# Interface Chemistry of a Minibinder for a Brevibacillus DUF1934 Protein

The target was a DUF1934 domain-containing protein from Brevibacillus, possibly represented by only one of its domains. The binding site spanned β-strands and adjoining loops, with both polar and hydrophobic side chains.

Target sequence: MQDVLLDLHSKQRSGGQLEEVTQRYHSKAVAKPSGWFFSYHESIGDVGEVRTVLKISDAEVTILRQGSLEMKQRFQSGVSTESIYHSPFGRFRMKVHTRRMQVTKEGNRPTAVDISYQLWLNDAYVGEVDLAFQLDWR

The starting minibinder, 70 residues long: MPRYVVVQQLLPQILIVKDTRTGQFYLKIGVRLYELPPGDYDPDLRSLKEVDPDDYPELIEAVEEFYAER

Computed backbone of the complex, before any changes:
């Protein structure tokens, strides 16, 4: 396993309002026949920990979260997918239509992922999201 | 000791915030803010009480501090 710095940048547009969030994680990276897997942990407040796995392959990107929040979300260009977020604060249905997903590589290793998607939460339209991961291989 | 604490991040811009003084939870979706009542946690966003974030400056400050620490 290798240490990789993962920068997440999310832009959300809703009703003419733009919100940007940047978060940084220390991840462990592993290559498997099915793609690259990046795992990291986070603790939010006093509720518990969430382990996140980012799976990157040529055709799709999957975000899996386990712990105090449980979900699996798949992104694939032109595809609508649904997931259920399970948390101690509620169950939330997320629907995603992926407009575009692009993986950038240097040699065999991914260095960036860019995903543009539409988001619904519990059947309510939330907005347009541009999600970017930057992977700094150290 | 802060009154409001972010207790969950579902997505980068979707947060659950606890008012530690009253025990009330809030659901923040981008710029919009909703009361999230205790008990049944299968919320229908159309049935939640939406509140004006401008009436909750301490909550917004807590969210900004949460993002700054990450």
């Amino acid at each position: 396993m290798q240490d990789v710095l993962l920068d997440l940048h999310s832009k959300q547009r809703s009703g003419g309002q733009l919100e940007e969030v940047t978060q940084r994680y220390h991840s462990k990276a592993v290559a498997k026949p099915s793609g690259w897997f990046f795992s990291y942990h986070e603790s939010i407040g006093d509720v518990g920990e969430v382990r996140t796995v980012l799976k990157i392959s040529d055709a799709e990107v999957t975000i899996l979260r386990q712990g105090s929040l449980e979900m699996k979300q798949r992104f694939q260009s032109g595809v609508s997918t649904e997931s259920i977020y399970h948390s101690p604060f509620g169950r939330f249905r997320m629907k995603v239509h992926t407009r575009r997903m692009q993986v950038t590589k240097e040699g065999n290793r991914p260095t960036a992922v860019d995903i543009s998607y539409q988001l619904w939460l519990n059947d309510a339209y939330v907005g347009e999201v541009d999600l970017a991961f930057q992977l700094d291989w150290r | 000791m802060p009154r409001y604490v972010v207790v969950q991040q579902l997505l980068p811009q979707i947060l659950i915030v606890k008012d530690t003084r009253t025990g009330q939870f809030y659901l923040k979706i981008g710029v919009r803010l909703y009361e999230l009542p205790p008990g049944d946690y299968d919320p229908d966003l159309r049935s939640l009480k939406e509140v004006d974030p401008d009436d909750y400056p301490e909550l917004i400050e807590a969210v900004e501090e949460f993002y700054a620490e990450r």

Each variant was made from, and compared with, the working design, meaning the best design up to that point. All structures and binding effects described here were predicted rather than measured.

## 1. Position 13

The first variant changed Q to R at position 13, where the binder's loop glutamine hydrogen-bonded to target S10 and the E19 backbone. The binder bearing this mutation was predicted to stick far worse than the starting design. Arginine formed a salt bridge with target E19 but lost the bonds to S10, which the charge pair apparently could not replace.

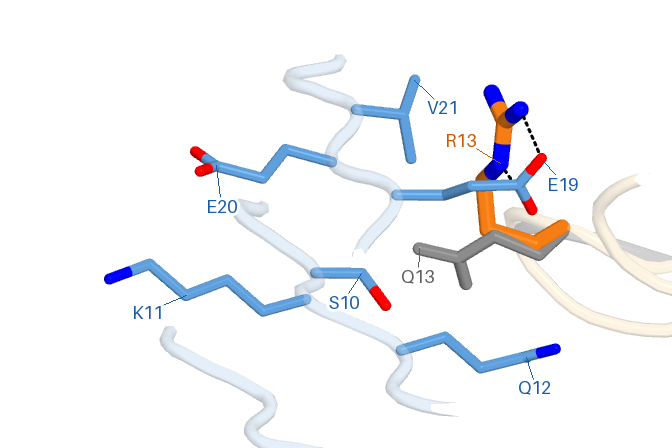
Q to R at position 13, with the old side chain gray, the new one orange, and target residues including S10, Q12 and E19 blue. Throughout, dashed lines are the polar contacts of just the one model drawn; a bond that most other predictions lack is treated as absent in the text.

## 2. Position 30

The mutation G to T at position 30 replaced a loop glycine that only grazed target Q12 and E19. With this change, the complex was expected to be far less stable. Threonine rested against target Q12, so the contacts did not explain the loss; the loop may have needed glycine's backbone freedom.

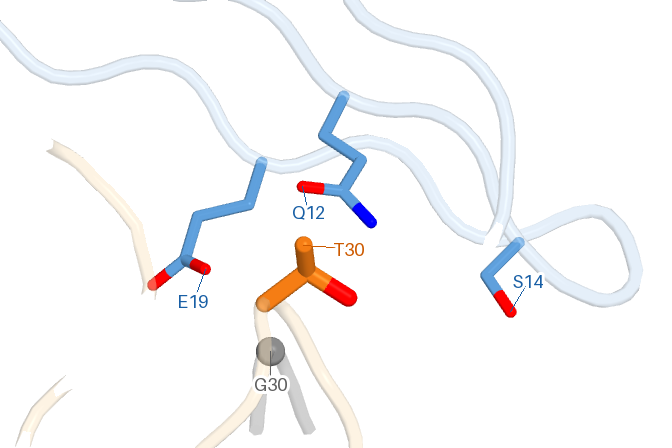
G to T at position 30, near target Q12, S14 and E19.

## 3. Positions 13, 31 and 42

This variant combined Q to H at position 13, V to Y at position 31 and D to E at position 42. The old loop residues respectively hydrogen-bonded to target S10 and E19, touched Q17, and paired with R91. Following these mutations, the modelled complex was more stable, and the variant became the working design.

Histidine bonded to target S10 and E19 while extending its packing to K11 and E20. Tyrosine stayed on target Q17, and glutamate moved the salt bridge to R93. Binder G39 also gained backbone bonds to target P88 and G90. Broader contact plausibly helped, but no single mutation could be credited.

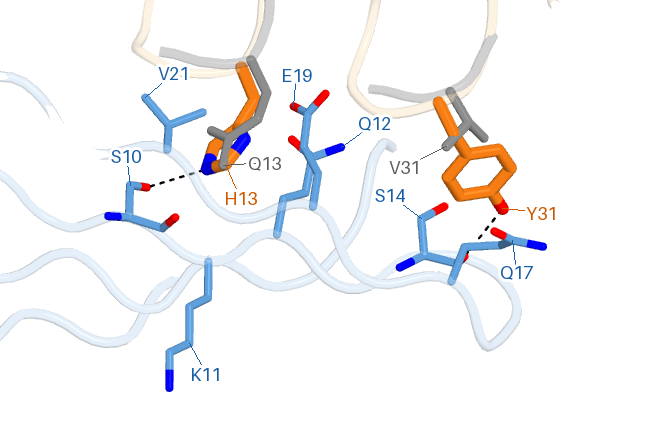
Q to H at position 13 and V to Y at position 31, with target S10, Q17 and E19.

## 4. Position 43

The mutation P to Q at position 43 removed a loop proline that lay against target G90 and F92 and bonded through its backbone to N122. In simulations, this variant was predicted to bind less favorably than the working design. Glutamine found no lasting contact, and binder G39 lost its backbone bonds, suggesting that proline's rigid ring had positioned the loop.

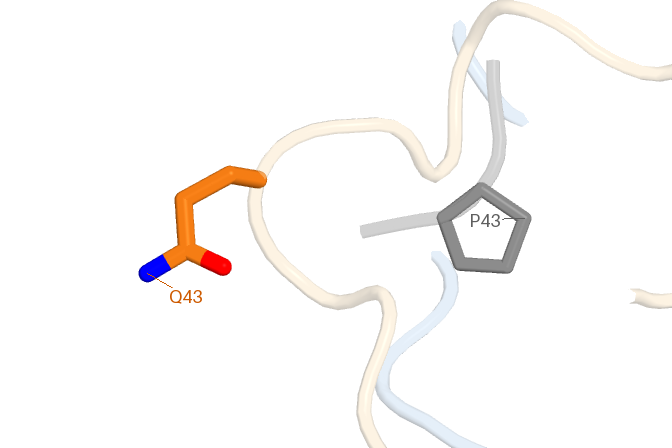
P to Q at position 43, with the old binder superimposed on the new pose.

## 5. Position 29

In the binder's third strand, I to V at position 29 shortened a side chain that touched target V126. The resulting binder was predicted to stick better and became the working design. Valine kept the same contact, leaving the gain unexplained, although its smaller size may have eased the fit.

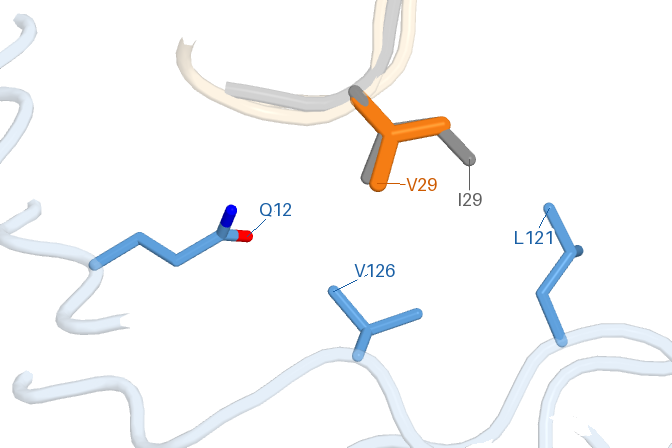
I to V at position 29, near target Q12, L121 and V126.

## 6. Positions 13, 18 and 41

Here H to N at position 13 accompanied K to R at position 18 and Y to F at position 41. Histidine had bonded to target S10 and E19, lysine had no regular partner, and tyrosine touched target G90 and bonded through its backbone to R91. The complex was expected to be about as stable as before, and the mutations were not kept. Asparagine packed less extensively but still bonded to target S10 and E19, while phenylalanine retained the R91 backbone bond. Preserving these bonds may have sufficed.

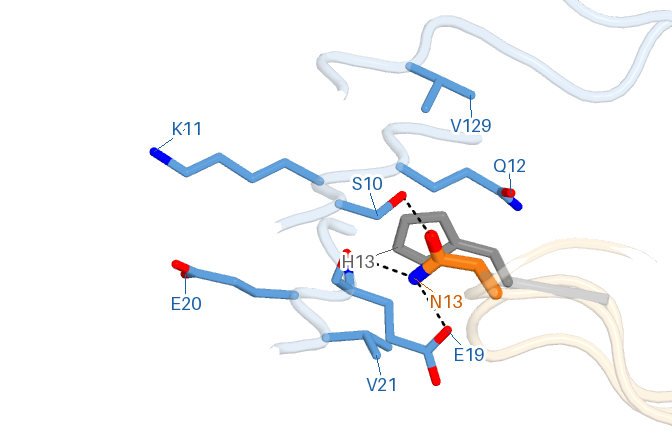
H to N at position 13, with target S10, Q12 and E19.

## 7. Position 36

The mutation L to K at position 36 replaced a loop leucine lying against target F89 and F92. Following it, the computed complex was less stable. Lysine still touched target F89 and bonded to its backbone, but lost F92. A charged side chain probably suited this aromatic patch less well.

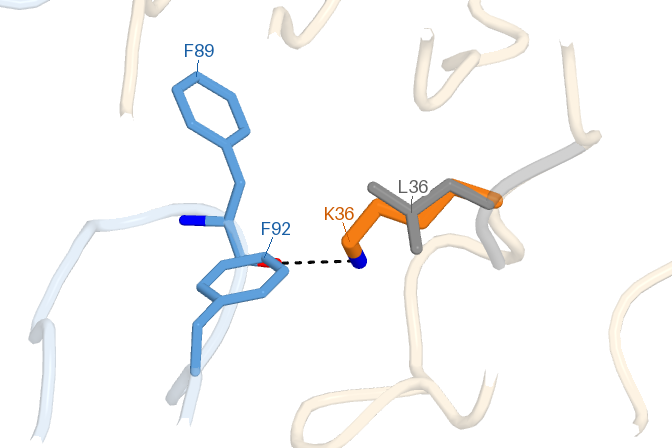
L to K at position 36, beside target F89 and F92.

## 8. Position 67

In the binder's helix, Y to R at position 67 replaced a ring that touched target V21. In simulations, the variant was predicted to bind about as favorably as the working design, which was retained. Arginine kept the contact and added a salt bridge to target E19, perhaps worth little because both charges were already well solvated by water.

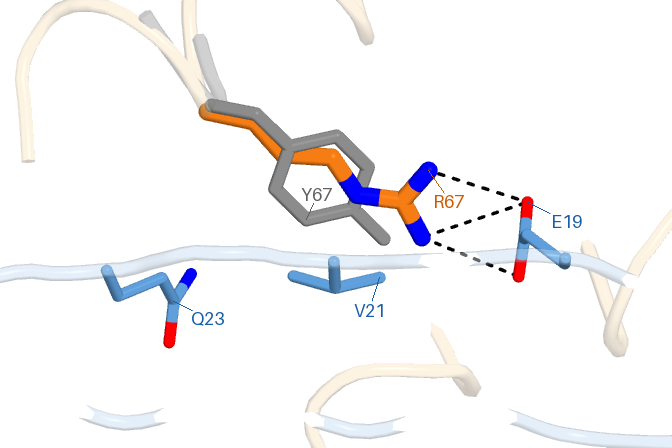
Y to R at position 67, with target E19, V21 and Q23.

## 9. Position 25

The mutation F to L at position 25 altered a third-strand residue resting on target F89. This binder was predicted to stick about as well as the working design and was not adopted. Leucine still reached target F89, suggesting that the contact did not require an aromatic ring, although binder L36 lost touch with target F89 and F92.

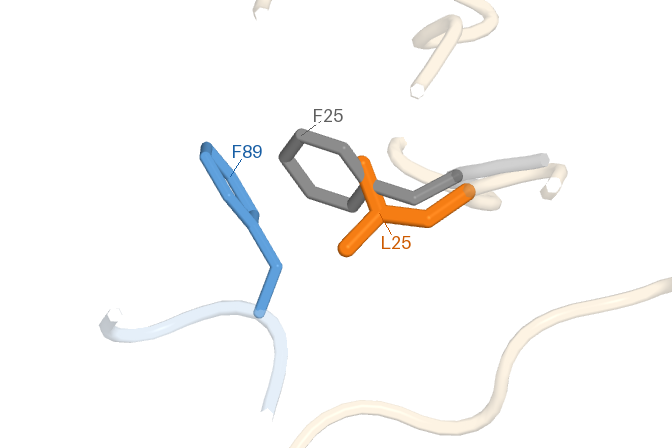
F to L at position 25, beside target F89.

## 10. Position 18

The mutation K to R at position 18 was next made alone, at a second-strand site with no persistent target contact. The complex was expected to remain about as stable, and lysine was kept. Arginine likewise found no partner, consistent with a position contributing little to the interface.

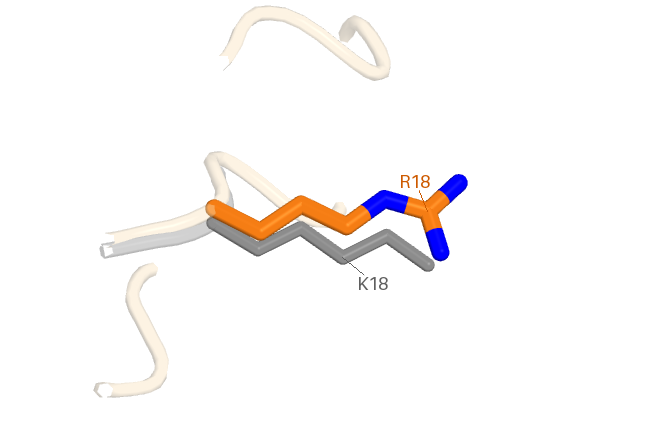
K to R at position 18, with no target residue close enough to be shown.

## 11. Position 70

At the binder's C-terminus, R to Y at position 70 replaced an arginine that touched target Q23 and formed a salt bridge with target E42. Following this mutation, the modelled complex was about equally stable, and the working design stood. Tyrosine lay against target Q23 and Y25 and bonded to the S43 backbone, possibly offsetting the lost charge pair.

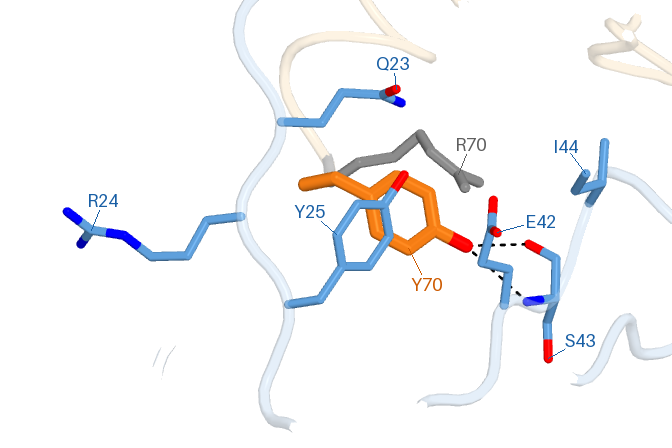
R to Y at position 70, with target Q23, Y25, E42 and S43.

## 12. Positions 25, 31 and 42

This variant joined F to L at position 25, Y to A at position 31 and E to D at position 42. Phenylalanine had touched target F89, tyrosine lay along Q17, L18 and E19 and bonded to the L18 backbone, and glutamate paired with R93. In simulations, the variant was predicted to bind far less favorably than the working design.

Leucine kept target F89, alanine reached only Q17, and aspartate paired with R91. Binder Q8 also lost its bond to target Y85. Since the leucine had been tolerated alone, the likely cause lay in the other mutations or the combination.

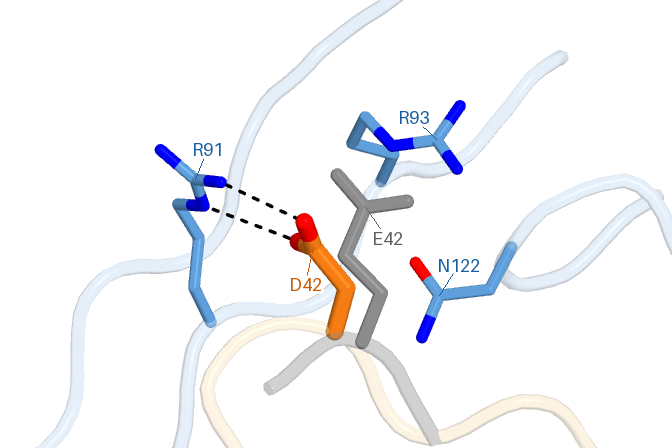
E to D at position 42, with target R91, R93 and N122.

## 13. Position 11

In the binder's first strand, L to T at position 11 replaced a leucine packed against target M94 and L119. The binder bearing threonine was predicted to stick better and became the working design. Threonine scarcely reached those residues, but neighboring binder P12 gained contact with target V21. The smaller side chain may have let the adjoining loop settle closer.

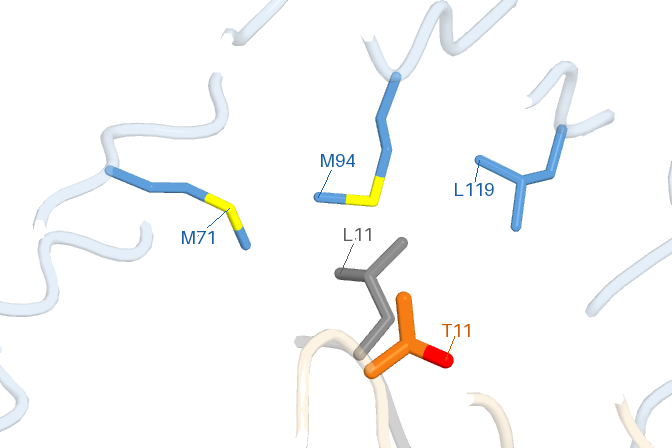
L to T at position 11, near target M71, M94 and L119.

## 14. Positions 8, 9 and 13

The mutations were Q to A at position 8, Q to Y at position 9 and H to I at position 13. The old side chains had hydrogen-bonded to target S68 and Y85, to Q23, and to S10 and E19, respectively. With these changes, the complex was expected to be less stable. Tyrosine made new bonds to target Y25, E42 and R65, but alanine merely touched Y85 and isoleucine only Q12. The lost polar contacts probably outweighed the gains, though no mutation was isolated.

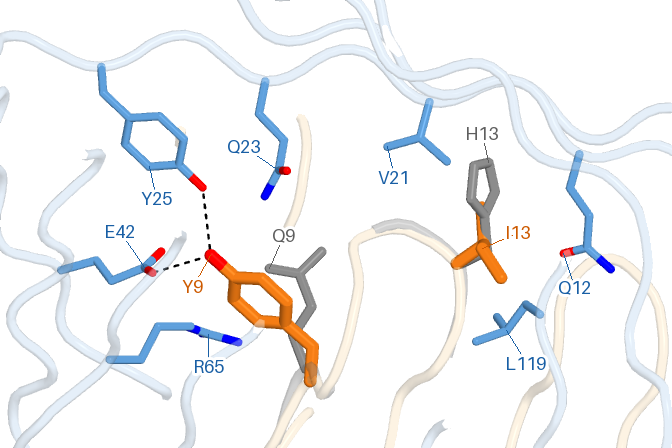
H to I at position 13 and Q to Y at position 9, with target Q12, Y25, E42 and R65.

## 15. Position 16

The mutation I to M at position 16 changed a second-strand residue touching target F89 and F92. Afterward, the computed complex was about equally stable, and isoleucine was retained. Methionine contacted only target F92, suggesting some latitude in hydrophobic shape here.

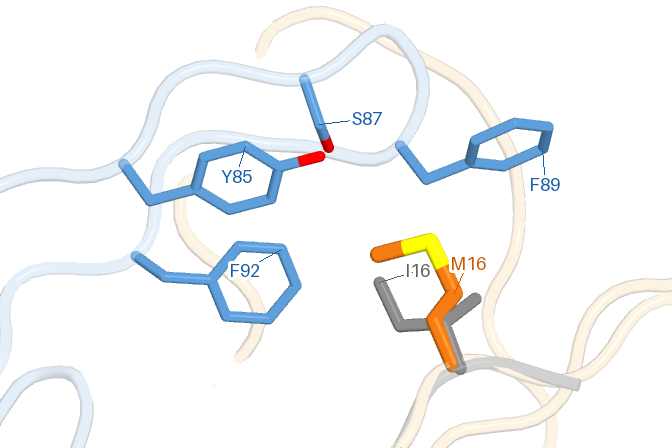
I to M at position 16, with target Y85, F89 and F92.

## 16. Positions 31, 42 and 67

This variant carried Y to V at position 31, E to D at position 42 and Y to R at position 67. The old residues had contacted target Q17 through E19, R91 and R93, and V21, respectively. In simulations, the variant was predicted to bind about as favorably as the working design and was not adopted.

Valine touched target Q17, aspartate paired with R91, and arginine bridged to E19. Tolerance of the original residues at binder positions 31 and 42 hinted that histidine mattered in variant 3 and alanine in variant 12, although the differing backgrounds prevented firm attribution.

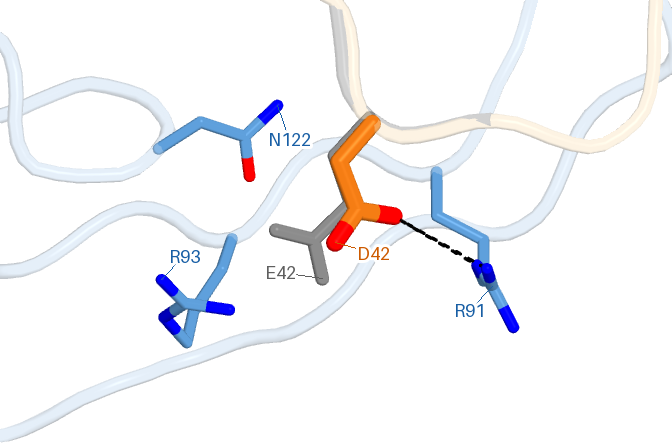
E to D at position 42, near target R91, R93 and N122.

## The resulting design and the target's preferences

The best design was variant 13, predicted to bind far better than the start. It carried L to T at position 11, Q to H at position 13, I to V at position 29, V to Y at position 31 and D to E at position 42.

Its sequence: MPRYVVVQQLTPHILIVKDTRTGQFYLKVGYRLYELPPGDYEPDLRSLKEVDPDDYPELIEAVEEFYAER

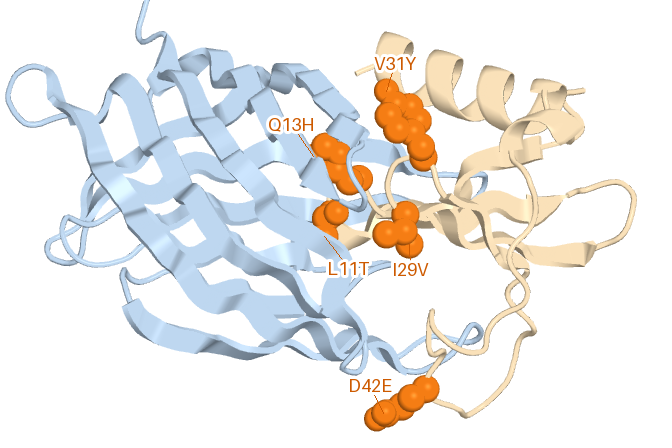
The whole final complex, with the target pale blue, the binder pale orange and side chains differing from the start as orange spheres.

On the polar side of the site, the predictions favored a residue at binder position 13 that could hydrogen-bond to both target S10 and E19, as histidine and asparagine did. Binder Q8 and Q9 supplied further hydrogen bonds. Against target F89 and F92, the favored design placed hydrophobic residues at positions 10, 16, 25, 27 and 36, with other nonpolar shapes tolerated at 16 and 25. Binder G39 and Y41 made backbone bonds nearby, probably supported by P43.

Smaller side chains were preferred at positions 11 and 29, namely threonine and valine, whereas an extra salt bridge from position 67 brought no clear benefit. The predictions argued against arginine at 13, threonine in place of glycine at 30, lysine at 36 and glutamine in place of proline at 43. They also disfavored the combinations that included alanine at 31 or removed the polar side chains at 8 and 13.